Designing a minibinder for a Holliday junction resolvase

The target is a Holliday junction resolvase, an enzyme that cuts four-way DNA junctions, from Planctomycetes bacterium GWF2_42_9. The sequence used may represent a single domain.

Target sequence: MAAKISPMMGMLAMKVRAYPPDRRKRDIDNIQKPLLDALEKGRAFYNDCQIKHLTTVMKEPVKYGKTIVTIRAMGSK

Starting minibinder, 74 residues: MKVFPFYVPDEIEARRTSPNGTTIRARLKPSDSGPVIEIEIERPPPLSPEERREEERQLRAAIRALFALDLEAQ

The site includes an exposed strand edge, where target T67, V69 and I71 form backbone hydrogen bonds with I41, I39 and I37 in the binder's third strand. Alongside it, the binder's helix lays L59, R60 and I63 against a target helix bearing A38, L39, K41 and G42. Binder F67 reaches I5, S6 and P7 in the target's N-terminal loop.

All structures here are computed, and every effect on binding is judged from those models rather than measured. Each mutant is built from and compared with the template, meaning the best design so far. Substitutions always refer to the binder.

1. Problem: P44F replaces a proline in the loop after the binder's third strand, where it grazes target Y64 and G65. Is predicted binding stronger or weaker? Solution: Neither; it is about equal, and the template stays. The phenylalanine rests against target G65, while binder E42 loses contact with target K66. An aromatic ring seems to gain little here.

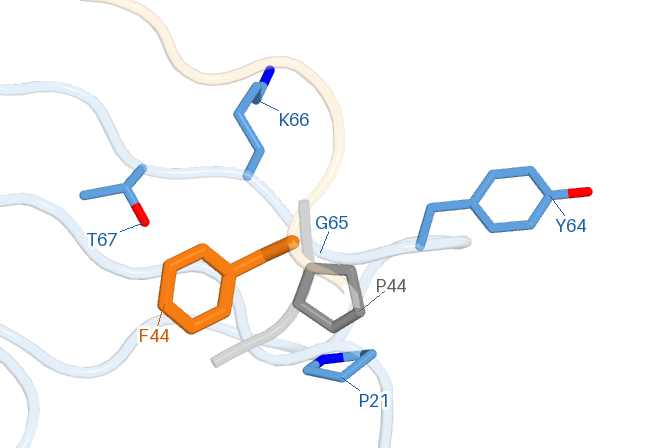
P44F near target Y64, G65 and K66, with the old side chain gray, the new one orange and target residues blue. Only one of the repeated predictions is pictured each time, with dashes for its possible hydrogen bonds; a bond that most other predictions lack is treated as absent in the text.

2. Problem: I63N changes a helix residue that sits against target L39, G42 and A44. Does it improve predicted affinity? Solution: No, predicted affinity drops sharply, and the mutant is discarded. The model cannot place this binder reliably, so its new contacts are unknown. A plausible cause is that asparagine brings a polar amide to a nonpolar patch with few hydrogen-bond partners.

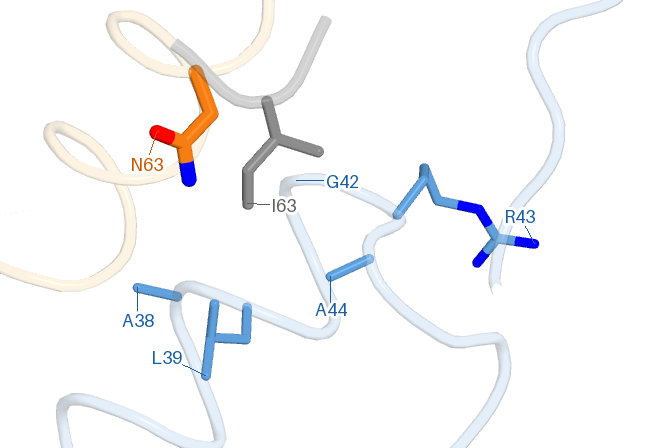
I63N, overlaid on the template's pose, with target A38, L39, G42 and A44.

3. Problem: P45R replaces a loop proline that has no consistent contact with the target. What is the predicted verdict on binding? Solution: Favorable: modelled binding is stronger, and P45R joins the template. The arginine only brushes target Y64, but binder I39 and I41 now pack against target V69 and T67, and binder R43 hydrogen bonds to T67. The benefit may be indirect, with the removal of a rigid proline letting the neighboring strand settle.

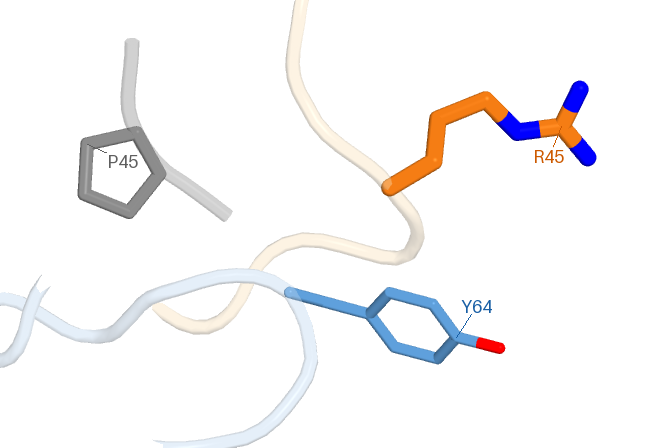
P45R beside target Y64, with the earlier binder overlaid on the new pose.

4. Problem: I37L alters a third-strand residue that touches target M8 and A44 and pairs with the backbone of target I71. Would it be expected to hurt binding? Solution: No, likely no real effect, and the template keeps isoleucine. Leucine preserves the backbone bond and trades the old packing for contact with target I71. Binder I39 also reaches target L39, and binder F67 regains target I5, so gains may offset losses.

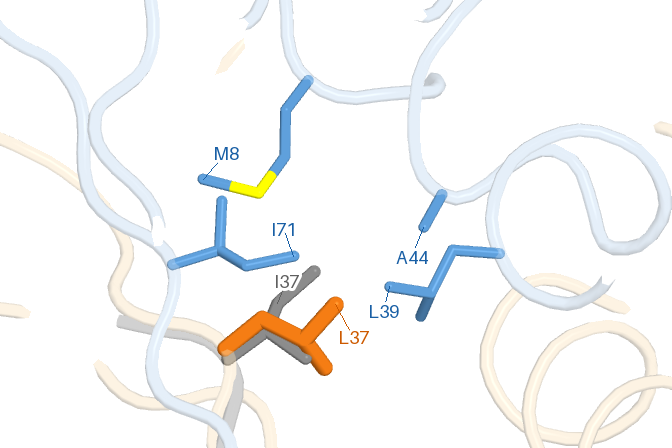
I37L among target M8, L39, A44 and I71.

5. Problem: P44A + F67M changes the loop proline grazing target Y64 and the helix phenylalanine lying against target S6, R43 and A44. In the model, does the complex tighten or loosen? Solution: It tightens, and both substitutions are carried forward. The alanine still only skims Y64, while the methionine contacts target I5, R43 and A44. Binder F4 now meets target I5 and M8 and makes a backbone hydrogen bond to S6, though binder R43 loses its bond to target T67. Flexible methionine may help the two N-terminal segments approach, but neither substitution can be credited alone.

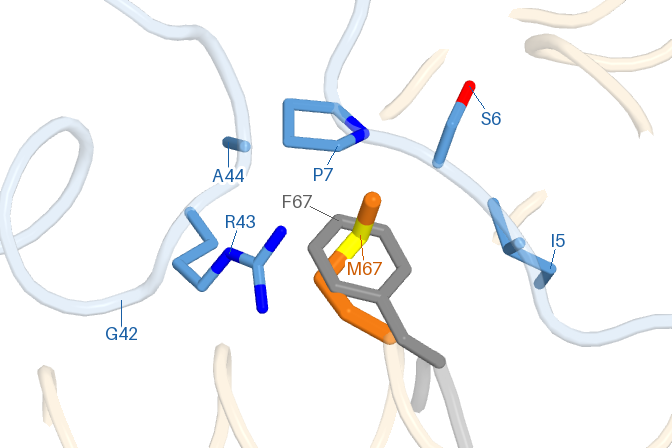
F67M with target I5, S6, R43 and A44.

6. Problem: F4I + D70E alters both ends of the binder. F4 contacts target I5, S6 and M8, and D70 touches target A2. Which word fits predicted binding, stronger or weaker? Solution: Neither; it is about the same, and the template stands. Isoleucine makes no lasting target contact, while glutamate stays on A2. New packing by binder L28, L59 and M67 on target I5, L35 and S6, respectively, may compensate for the missing ring.

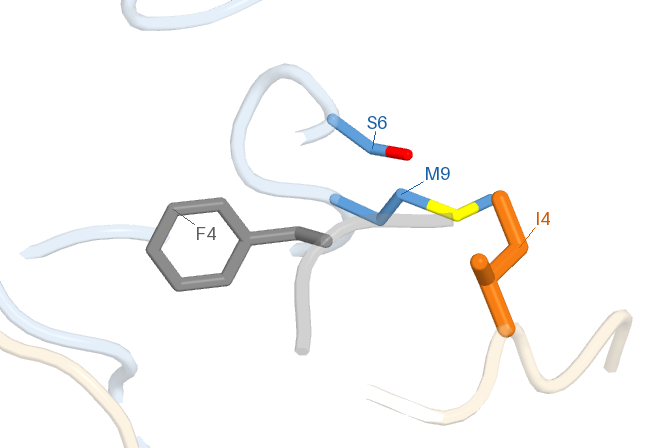
F4I near target S6 and M9, with the earlier binder overlaid on the new pose.

7. Problem: I63K replaces the helix isoleucine now nestled against target A38, L39, G42 and A44. Can you tell whether modelled affinity improves? Solution: It falls steeply in the model, so isoleucine stays. Lysine keeps only G42 and A44, and binder F4 loses its hold on the target's N-terminal loop. Gains elsewhere, including a salt bridge from binder E38 to target R17, do not make up the difference. Burying a charge against this nonpolar patch is the likely cost.

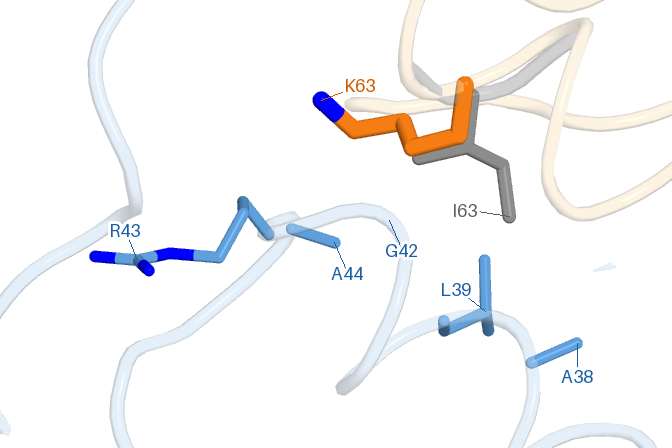
I63K with target A38, L39, G42 and A44.

8. Problem: E72D shortens an acidic residue in the binder's C-terminal tail that lightly touches target A2. What is the computed verdict? Solution: Indifferent: no real change in predicted binding, and none to the template. Aspartate brushes target A3 instead. Both side chains probably remain mostly in solvent, where their length matters little.

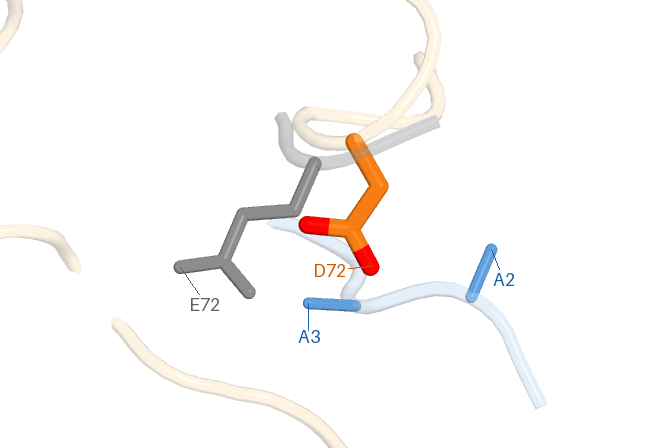
E72D near target A2 and A3.

9. Problem: E56L replaces a helix glutamate resting on target P34. Would it hurt how the binder sticks in the model? Solution: No, little effect is predicted, and it is not adopted. Leucine rests on the same proline. Other contacts shuffle: binder E38 gains a salt bridge to target R17, for example, while binder I63 leaves target A38. P34 seems equally well served by glutamate's methylene groups and by leucine.

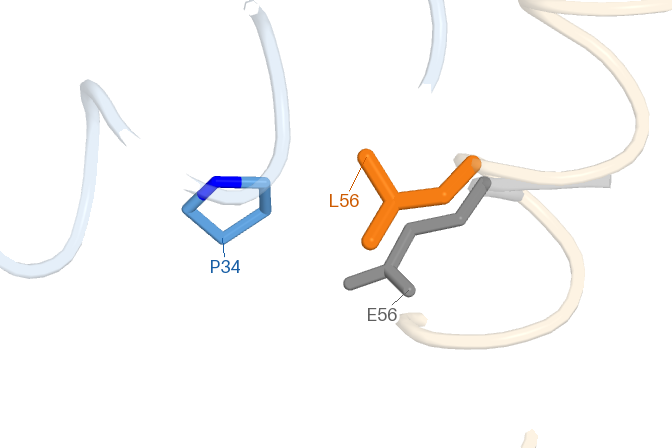
E56L beside target P34.

10. Problem: E42D shortens a third-strand residue that lies against target K66. Does the modelled complex tighten or loosen? Solution: Neither, and the template keeps glutamate. Aspartate retains the contact and adds a salt bridge to K66, while binder E38 pairs with target R17 and binder L59 reaches target L35. Surface charge pairs may repay little more than the cost of displacing their water.

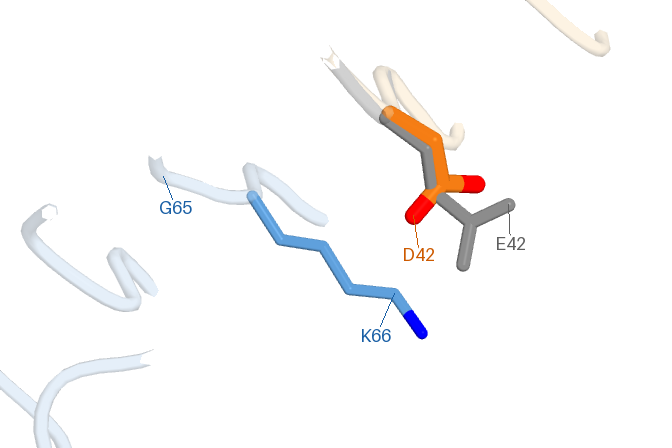
E42D with target G65 and K66.

11. Problem: S31D changes a loop serine in glancing contact with target R72. Is binding predicted to be stronger or weaker? Solution: About equal, so serine remains. Aspartate forms a salt bridge with R72, but here too water probably competes well for both charges.

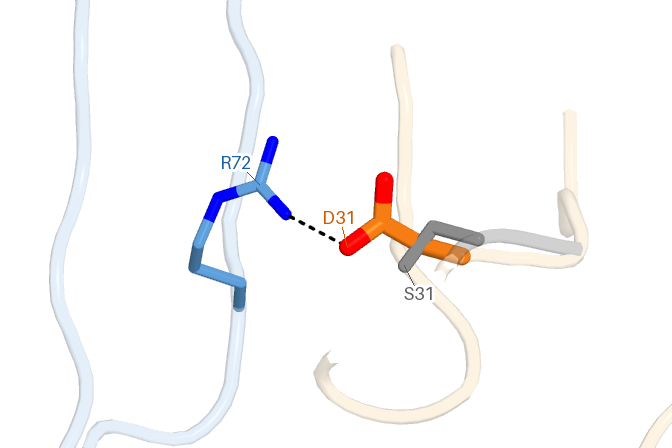
S31D beside target R72.

12. Problem: L71I changes a leucine in the binder's C-terminal tail that leans on target I5. Does computed affinity improve? Solution: Yes, it improves, and L71I enters the template. Isoleucine packs along target A3, K4 and I5 and pairs with the backbone of A3. Binder M1 gains a backbone bond to target K4, and binder L28 and L66 close around target I5. Beta-branched residues favor extended backbones, which may help hold the target's N-terminal segment between the binder's two ends.

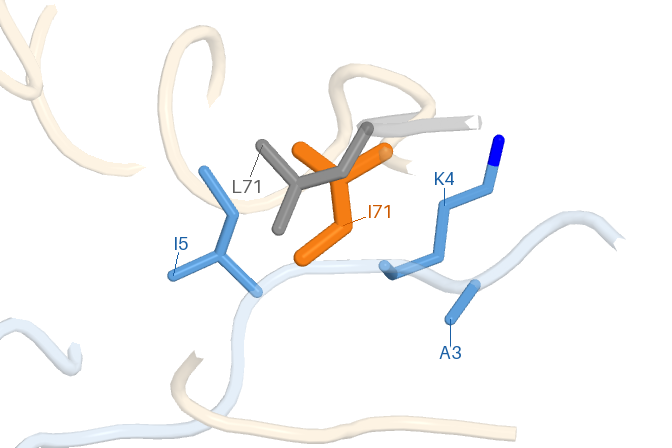
L71I with target A3, K4 and I5.

13. Problem: A44E puts a charge in place of the binder's loop alanine, which skims target Y64. What verdict does the model give on binding? Solution: Indifferent, and alanine is retained. Glutamate also only skims Y64, although binder R43 gains a hydrogen bond to the backbone of target G65. Binder position 44 appears too peripheral for its charge to matter.

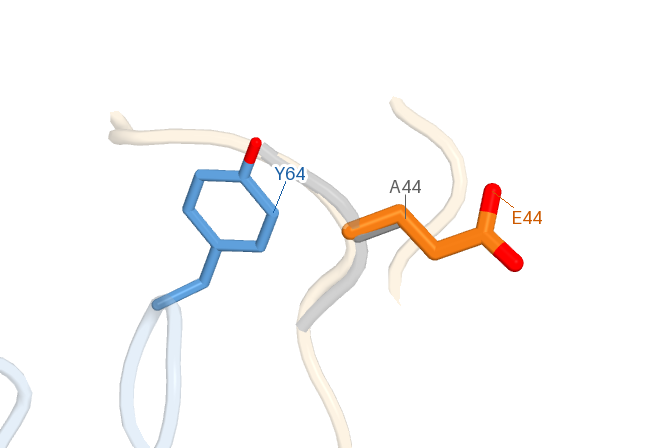
A44E near target Y64.

14. Problem: K2I replaces a lysine in the binder's N-terminal segment that lies against target S6. Would it be expected to hurt binding? Solution: Yes, it is predicted to hurt, and lysine stays. Isoleucine merely grazes target A3, and the backbone bonds from binder M1 and V3 to target K4 and S6 disappear. The substitution seems to unseat the whole segment, though the contacts do not show why lysine holds it better.

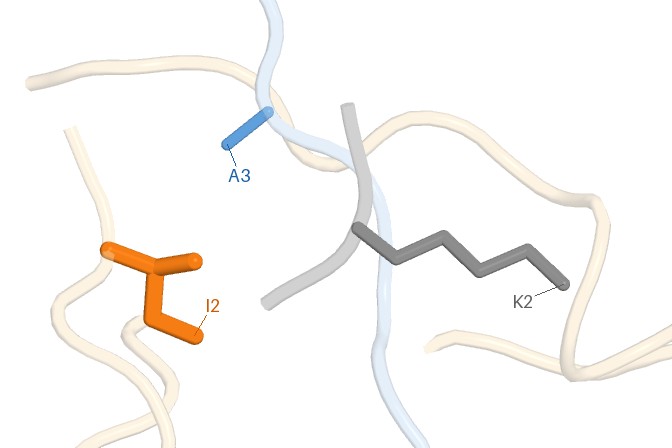
K2I near target A3, with the earlier binder overlaid on the new pose.

15. Problem: I63V removes one carbon from the helix residue facing target A38, L39, G42 and A44. In the model, is the complex tighter or looser? Solution: Neither; it is about unchanged, and the template stands. Valine touches only G42 and A44, just as lysine does in mutant 7. The comparison suggests that lysine and asparagine suffer from their polarity, while a slightly smaller nonpolar group is tolerated.

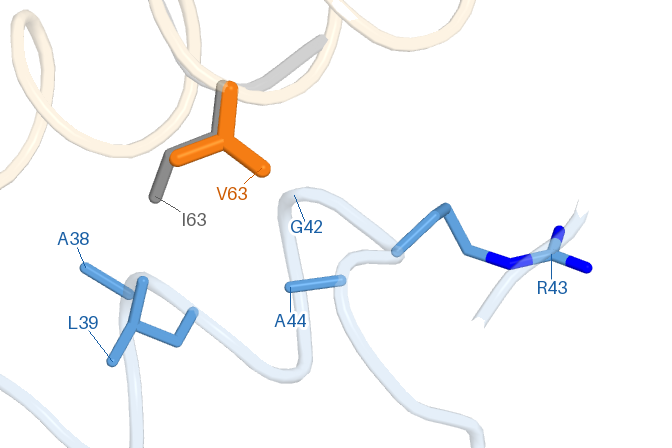
I63V with target A38, L39, G42 and A44.

16. Problem: F4N + A44M replaces the N-terminal phenylalanine on target I5, S6 and M8, along with the loop alanine near target Y64. Pick the word for predicted binding: stronger or weaker? Solution: Weaker, and neither is kept. Asparagine finds no stable contact, methionine only brushes Y64, and binder M1, K2 and V3 lose contacts with target K4 and S6. Loss of the aromatic anchor is the likelier cause, given the tolerance at binder position 44, but the pair does not isolate it.

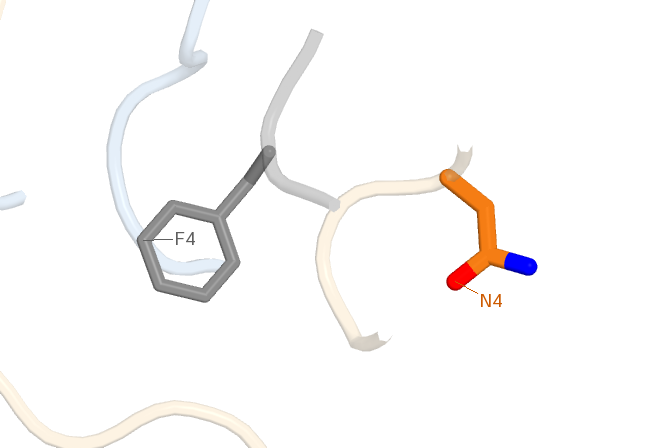
F4N, with the earlier binder overlaid on the new pose and no target residue near enough to draw.

17. Problem: I37L is made in the current template, where the strand isoleucine touches target M8 and A44 and pairs with target I71. Does predicted affinity improve? Solution: No, it drops, and the mutant is set aside. Leucine keeps the backbone bond and touches target A44 and I71, but leaves M8. Despite some new packing elsewhere, binder M1, K2 and V3 lose contacts with target K4 and S6. Mutant 4 gives up M8 at no net cost, so that contact may matter more once the N-terminal segments are closely paired.

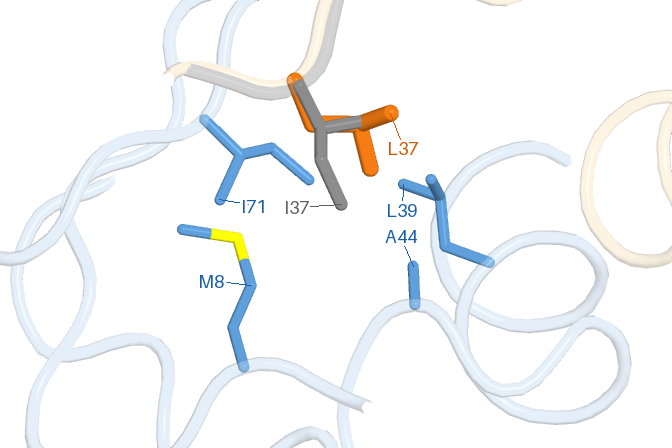
I37L with target M8, L39, A44 and I71.

18. Problem: R43P replaces the binder arginine just past the third strand, which lies on target Y64. What is the predicted verdict? Solution: Unfavorable: modelled binding is weaker, and arginine stays. Proline only grazes target Y64, G65 and K66, and binder V36 loses contact with target T70. Proline is probably too short to cover the tyrosine, and its constrained backbone may disturb the strand's end.

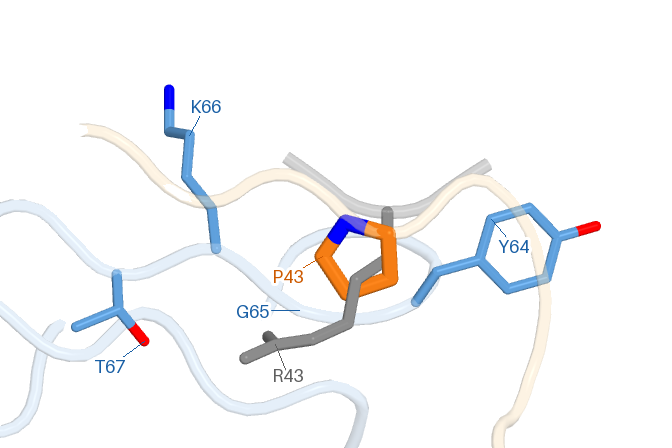
R43P with target Y64, G65, K66 and T67.

19. Problem: F4I + E40R changes the phenylalanine on target I5, S6 and M8 and a third-strand glutamate lightly touching target K66, T67 and I68. Would the pair hurt modelled binding? Solution: Yes, it is predicted to hurt, and the template is kept. Arginine packs against I68 but brings positive charge close to K66. Isoleucine has no firm contact, and binder M1, K2 and V3 again lose contacts. Charge repulsion, loss of the ring or both may be responsible; F4I is tolerated in mutant 6, but with a different partner and template.

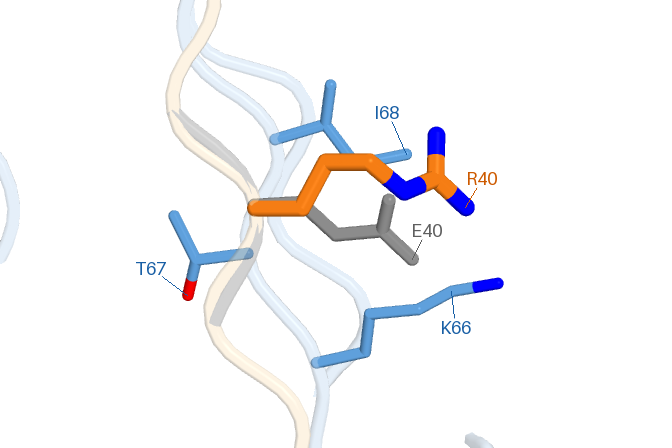
E40R with target K66, T67 and I68.

The best design overall is mutant 12, which carries P44A + P45R + F67M + L71I. It is predicted to bind far better than the starting design, and its interface is modelled with confidence.

Final sequence: MKVFPFYVPDEIEARRTSPNGTTIRARLKPSDSGPVIEIEIERARPLSPEERREEERQLRAAIRALMALDIEAQ

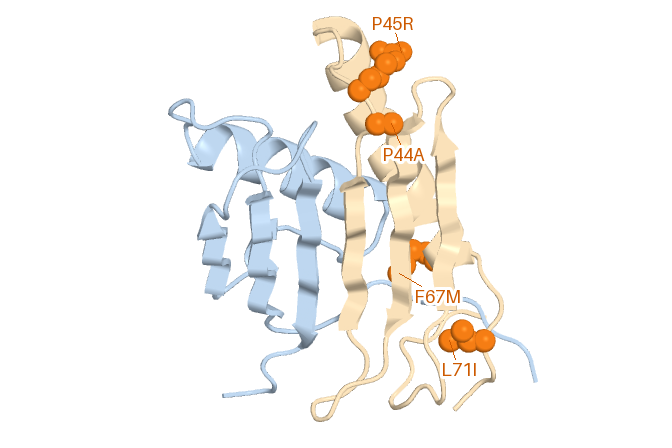
The final complex, with the target pale blue, the binder pale orange and side chains that differ from the start as orange spheres.

The predictions favor a binder that holds three parts of this target. The first is the strand edge, paired through the backbones of binder I37, I39 and I41. Isoleucine is the safer choice at 37, where it reaches target M8. In the following binder loop, arginine is preferred to proline at 43 and 45, while 44 accepts varied side chains.

The second is the target helix, covered by binder L59, R60 and I63. Position 63 needs a nonpolar side chain such as isoleucine or valine; asparagine and lysine there cause the largest predicted losses.

The third is the target's N-terminal segment, where binder F4, L28, L66, M67 and I71 surround target I5 and both ends of the binder add backbone hydrogen bonds. The models favor isoleucine at binder 71, lysine at 2 and probably phenylalanine at 4, so avoid substitutions that unseat this pairing. Extra surface salt bridges bring no clear predicted gain, and positive charge beside target K66 is a possible liability.